# Fitting a minibinder to a bacterial HEPN domain-containing protein

The site on this bacterial HEPN domain-containing protein posed a mixed chemical problem: nonpolar side chains lay among many arginines on a largely helical surface. A binder had to cover the greasy parts while leaving the charges either paired or in water.

Target sequence: MRDETLEWIQKAEGDFASATREIRARKNRNEDSACFHCQQCIEKYLKAMLVEKNIQFPKTHDLGILLDLLLKSSADMEIFRDGMALLTDYAVVFRYPGESATKEQSRESYLKCIEIRASIRDKLKLS

Starting minibinder, 82 residues: NEEEELYRALEKLREKSPELSEELVRAIREYVEGGKSNAQEAKLMIVLVNVYYDDDDDEIHRAASRLIDKADEHQAARLAAQ

Backbone model:
Amino acid sequence: MRDETLEWIQKAEGDFASATREIRARKNRNEDSACFHCQQCIEKYLKAMLVEKNIQFPKTHDLGILLDLLLKSSADMEIFRDGMALLTDYAVVFRYPGESATKEQSRESYLKCIEIRASIRDKLKLS
Amino acid sequence: NEEEELYRALEKLREKSPELSEELVRAIREYVEGGKSNAQEAKLMIVLVNVYYDDDDDEIHRAASRLIDKADEHQAARLAAQ
């Protein structure tokens, strides 16, 4: 595994840990922060895959763009497109004043993040 | 001790939501017996999150939170070993 790939994974795990801390909070849970960190976790995992495959990628937070670059070598990841679109949308929409994530939206983001993260970790041969 | 607290929480969960309790016990068993794969860990975490969100009992929440913490600790140790 390339050093840069491992660095992306370590940063992605930092975002996962941040999302987990928000989800576990009994009081003062920041639902917007949970959604943000879930999207960041998957973005960094996708970038880790792209780096490991030596595929160039643009600066973007749109997970669908990163997914498109990976489909040639990992066509089975198409099953995650809807989950990645959800993660992308929730990370953008709740960034601005006037809208906040609900408890169910942060739950949904976290569950999608868990599922997609597990698949990417398998593809990177992490255990 | 933590094992006794977990047992009581599982019994409480079984009384309140038998289907979710069965799902959790199955996920724990598959994780332990199946070598703790990413897929098994993900399944266990999903069930724990659903338990955490669907029940407001303090003992059940503490047990679910503790298991989530143990999963995080295990992942961190694995990554450090890589």

All structures and binding effects described here were computed, and none was measured. Each variant carried one swap in the binder and was compared with the best design so far.

## The contact face of helices 3 and 4

Y53Q left predicted affinity about the same and was not kept. On binder helix 3, the tyrosine had rested against target I23, R29, K103 and R107 and hydrogen-bonded to S106. Glutamine retained only the R107 contact, so the contacts alone did not explain the tolerance.

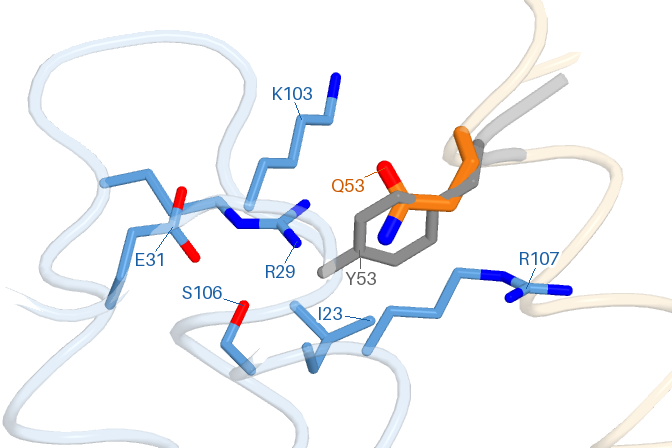
Y53Q near target I23, R29, K103, S106 and R107, with the old side chain gray, the new one orange and target residues blue. Throughout, dashed lines are the polar contacts of just the one model drawn; a bond that most other predictions lack is treated as absent in the text.

Y53F was level with the start by the score, and tyrosine stayed. Phenylalanine preserved the ring's packing but lacked the hydroxyl and lost the bond to target S106, suggesting that this bond contributed little in the starting design.

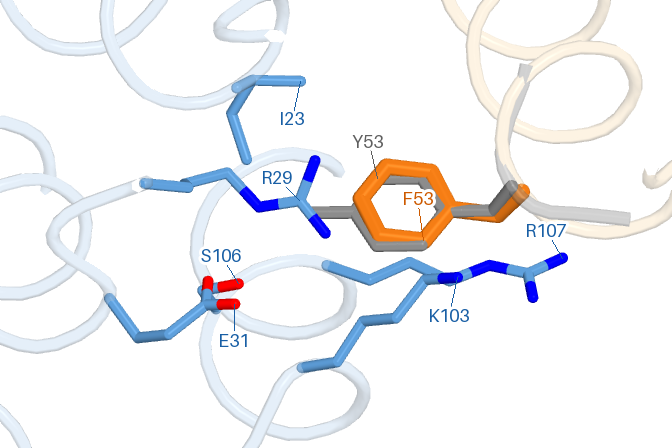
Y53F among target I23, R29, K103, S106 and R107.

H61Y, on helix 4, gave a comparable predicted binder and was set aside. Histidine had touched target R26, whereas tyrosine lay against R24. The binder's D56 backbone gained a hydrogen bond to target R26, but binder Y53 lost its contacts with target I23 and S106, and binder D54 its salt bridge to target R107. These changes may have cancelled out.

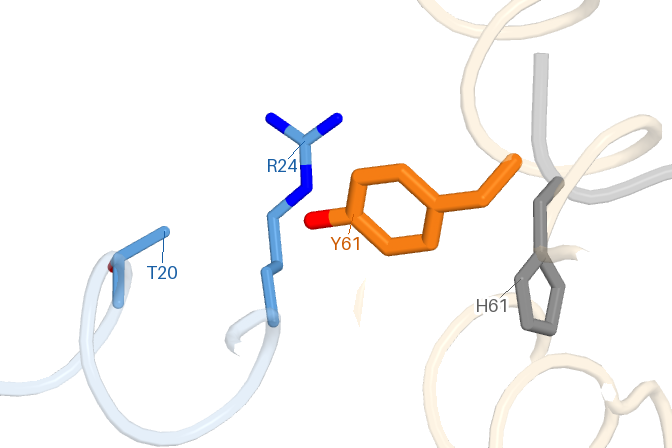
H61Y beside target T20 and R24, with the old binder laid onto the new pose.

With N38R, predicted affinity fell sharply. This helix 3 asparagine had nestled against target A118 and D122, hydrogen-bonding to R121, D122 and the L126 backbone. The variant could not be placed reliably, but a long, positive side chain plausibly suited neither the space nor the charge of target R121. Asparagine was retained.

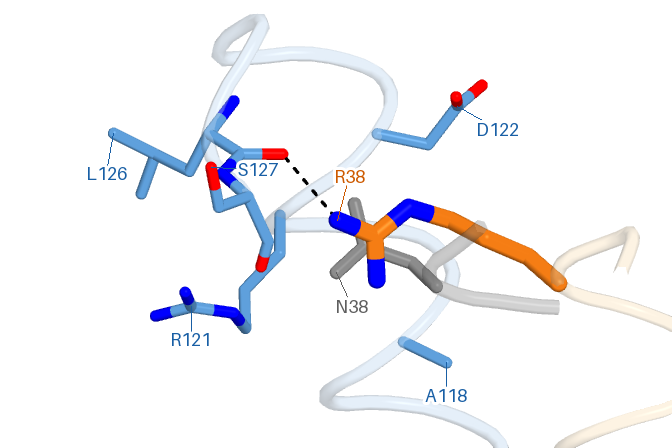
N38R with target A118, R121, D122 and L126.

## The middle of the interface

Y52L made a far better predicted binder and became the best design so far. On helix 3, tyrosine had contacted target I23 and R24, while leucine touched only R24. Elsewhere, binder M45 reached target Y110, binder V49 reached target I23, and binder H61 hydrogen-bonded to the target's R24 backbone. The smaller nonpolar residue probably let the surrounding surfaces settle together.

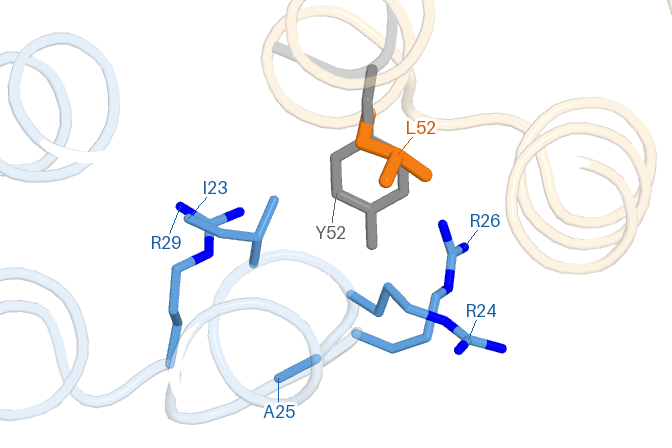
Y52L next to target I23, R24, R26 and R29.

Adding V49G raised predicted affinity, and the swap was carried forward. Valine had sat against target I23, Y110 and L111, whereas glycine only grazed Y110. Binder M45 traded target Y110 for F16, binder L52 picked up target I23, and binder Y53 gained a hydrogen bond to the target's S106 backbone. Glycine usually costs helix stability, but here the extra room may have helped its neighbours fit.

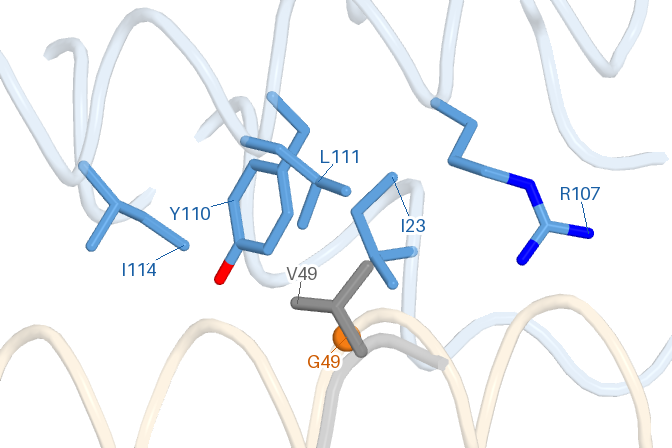
V49G facing target I23, Y110, L111 and I114.

## The far end of helix 4

R78V was superior by the score and joined the best design so far. Arginine had touched target S127 and hydrogen-bonded to its backbone. Valine gave up that bond but contacted both L126 and S127, while a backbone hydrogen bond from binder S65 to target R24 disappeared. Nonpolar contact with the target leucine seemed to outweigh those losses.

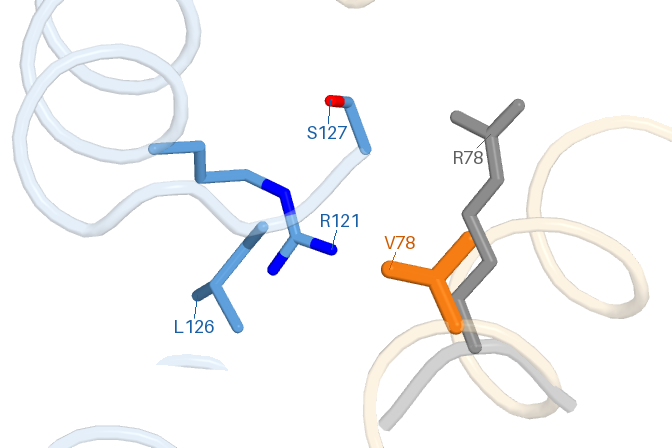
R78V near target R121, L126 and S127.

Predicted affinity fell with V78D, so valine remained. Aspartate still touched target S127 but lost L126. With both a positive and a negative residue trailing valine, the simplest reading was a preference for a hydrophobic group beside that leucine.

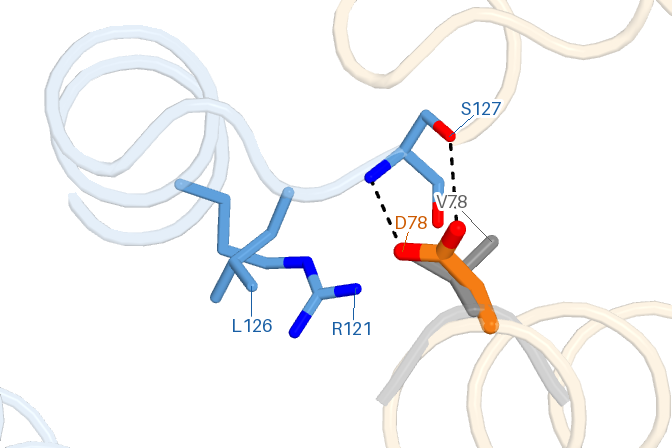
V78D near target R121, L126 and S127.

## Around target I23, R24 and R26

D58A made little difference to predicted affinity and was not adopted. The aspartate, early in helix 4, had formed a salt bridge with target R26, which alanine scarcely reached. Ion pairs often repay little more than the cost of shedding water, and this may have been such a case.

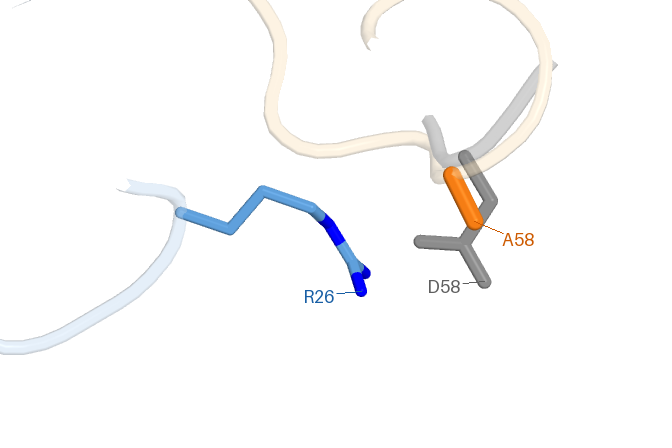
D58A opposite target R26.

S65E, further along helix 4, was also a tie by the score, and serine stayed. Its hydrogen bond to target R24 gave way to glutamate packing against R24 and a salt bridge with R26, apparently an even exchange.

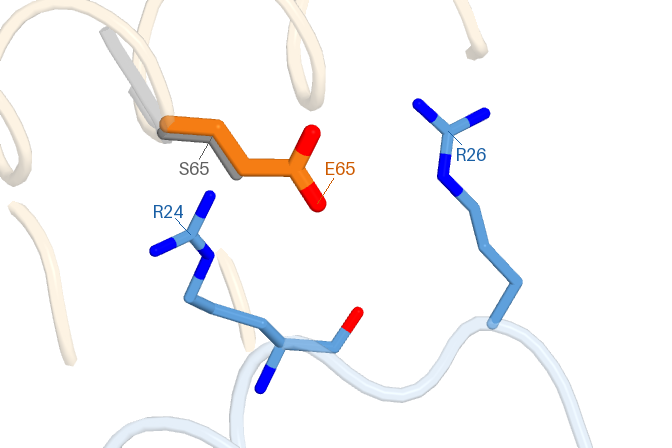
S65E with target R24 and R26.

D57W produced a much poorer predicted binder and was dropped. The aspartate, in the loop between helices 3 and 4, had only brushed target R26. No dependable binding pose emerged for the variant, so contacts could not explain the loss. A bulky ring may have disturbed the loop or the start of helix 4.

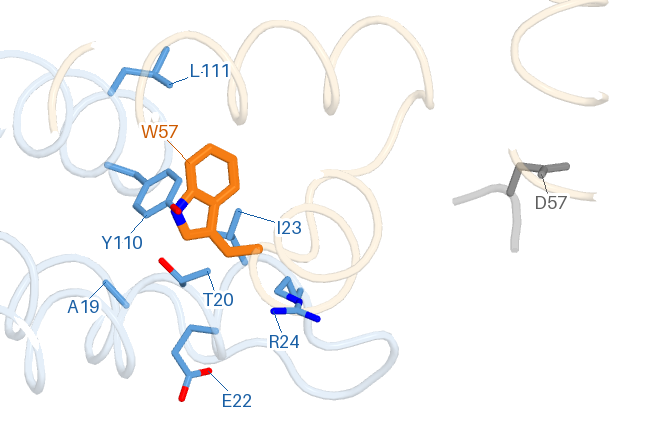
D57W laid onto the earlier design's pose, with target T20, I23, R24 and Y110 among the residues drawn.

I68H was inferior by the score. This helix 4 isoleucine had lain against target T20 and R24. Histidine kept T20 and hydrogen-bonded to Y110, but left R24. An arginine's carbon stem offers useful nonpolar surface, and the new bond probably did not make up for losing it. Isoleucine was kept.

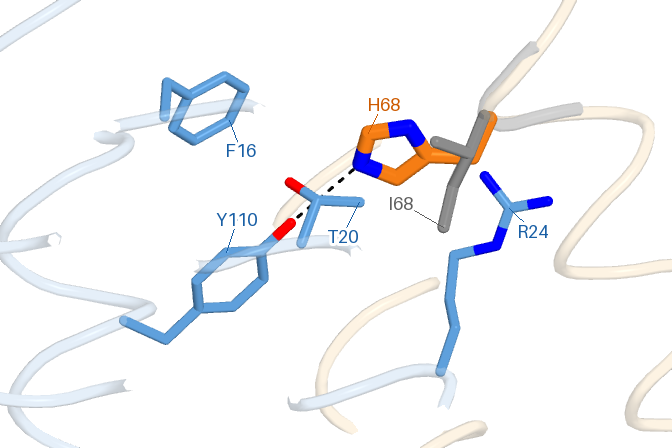
I68H among target F16, T20, R24 and Y110.

Y53I lowered predicted affinity steeply and was discarded. By now the binder's tyrosine was surrounded by target I23, R29, K103, S106, R107 and Y110, with hydrogen bonds to K103, S106 and R107. The isoleucine variant had no trustworthy pose. Since glutamine had been tolerated earlier, loss of the ring was an incomplete explanation. Branching close to the backbone may have fitted badly, or the position may have grown more demanding after the neighbouring swaps.

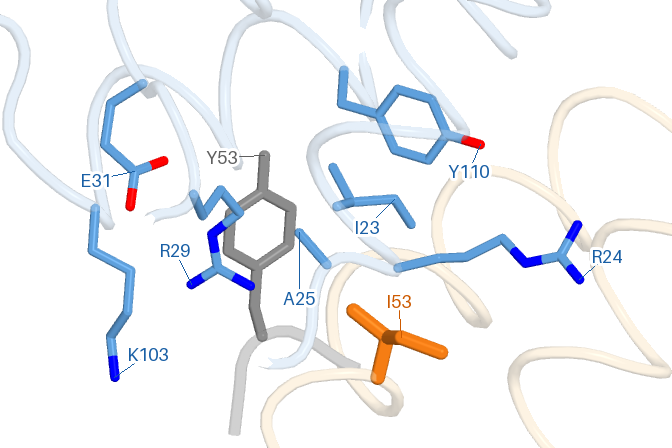
Y53I laid onto the earlier design's pose, near target I23, R29, K103 and Y110.

S65W was far inferior by the score and was not carried forward. In place of serine's hydrogen bond to target R24, tryptophan pressed against T20, I23 and R24. Binder N38 gained packing with target R121, and binder Y53 a hydrogen bond to target E104. However, binder L52 and Y53 both lost target I23, and Y53 also lost target R29. The large ring likely displaced better packing nearby, which flexible glutamate had avoided doing.

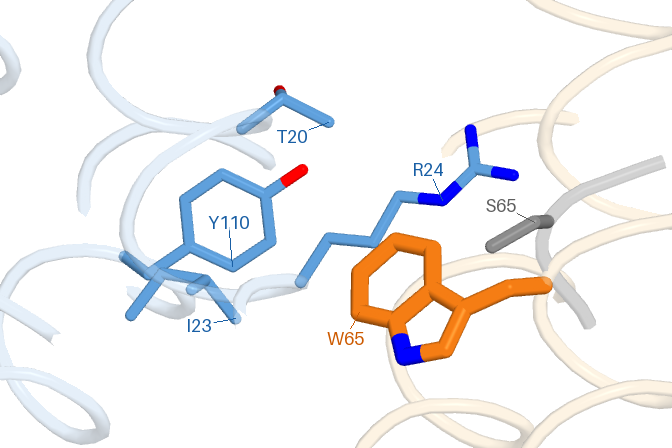
S65W against target T20, I23, R24 and Y110.

## Helix 3 opposite target I114

I46V left predicted affinity essentially unchanged, and isoleucine stayed. Both residues contacted target L111 and I114, so the extra carbon appeared dispensable.

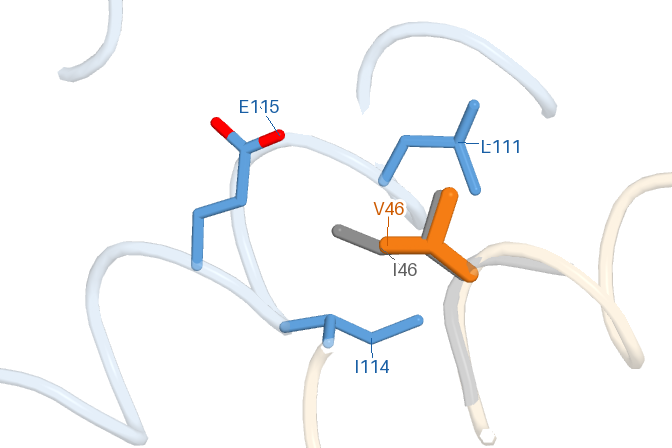
I46V facing target L111, I114 and E115.

A42F gave a poorer predicted binder, and alanine was retained. Alanine had made only glancing contact with target I114 and A118. Phenylalanine engaged both, along with E115, but binder N38 lost its contact with target A118. The added bulk may have unsettled that asparagine's fit one helical turn away.

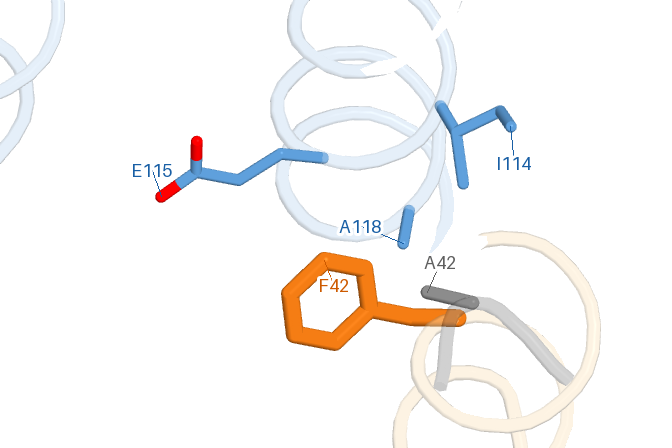
A42F beside target I114, E115 and A118.

With I46K, predicted affinity held steady, and the swap was not kept. Lysine maintained the contacts with target L111 and I114 and also touched E115, without forming a salt bridge. Its carbon chain presumably stood in for isoleucine.

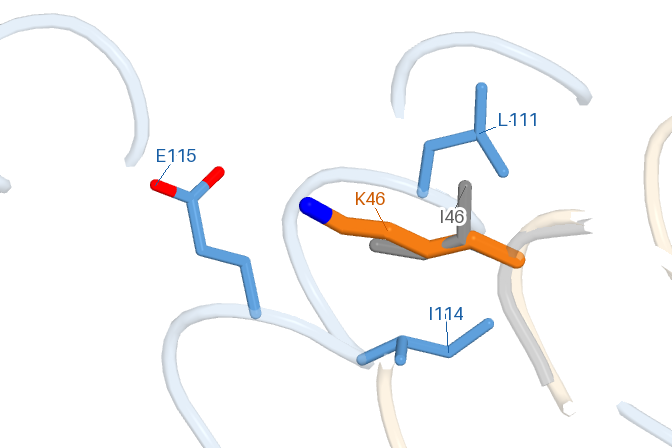
I46K facing target L111, I114 and E115.

## The whole interface

The best design overall was Y52L+V49G+R78V, a far better predicted binder than the start, with a confidently modelled interface.

Final sequence: NEEEELYRALEKLREKSPELSEELVRAIREYVEGGKSNAQEAKLMIVLGNVLYDDDDDEIHRAASRLIDKADEHQAAVLAAQ

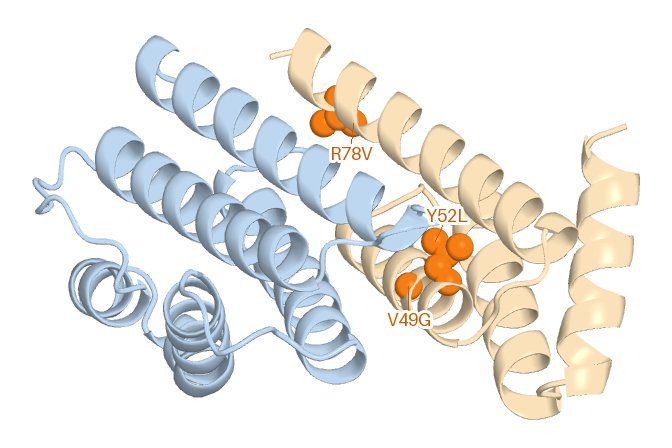
The final complex, with the target pale blue, the binder pale orange and the side chains that differ from the start as orange spheres.

The predictions favored a close fit of binder helices 3 and 4, with compact residues at the centre: leucine at 52 against target I23, and glycine at 49. On either side, they favored asparagine at 38 for hydrogen bonding around target R121 and D122, and tyrosine at 53, although phenylalanine and glutamine matched it in the starting design. On helix 4, aliphatic side chains were preferred at 68, against target T20 and R24, and at 78, beside target L126.

Binder position 46 accepted isoleucine, valine or lysine, and removing or adding a salt bridge to target R26 changed little. The final model also paired binder E41 with target R117 and binder D69 with target R24, but no variant tested those pairs. The swaps to avoid, by these predictions, were arginine at 38, isoleucine at 53, histidine at 68, a charge at 78, and large aromatic rings at 42, 57 or 65.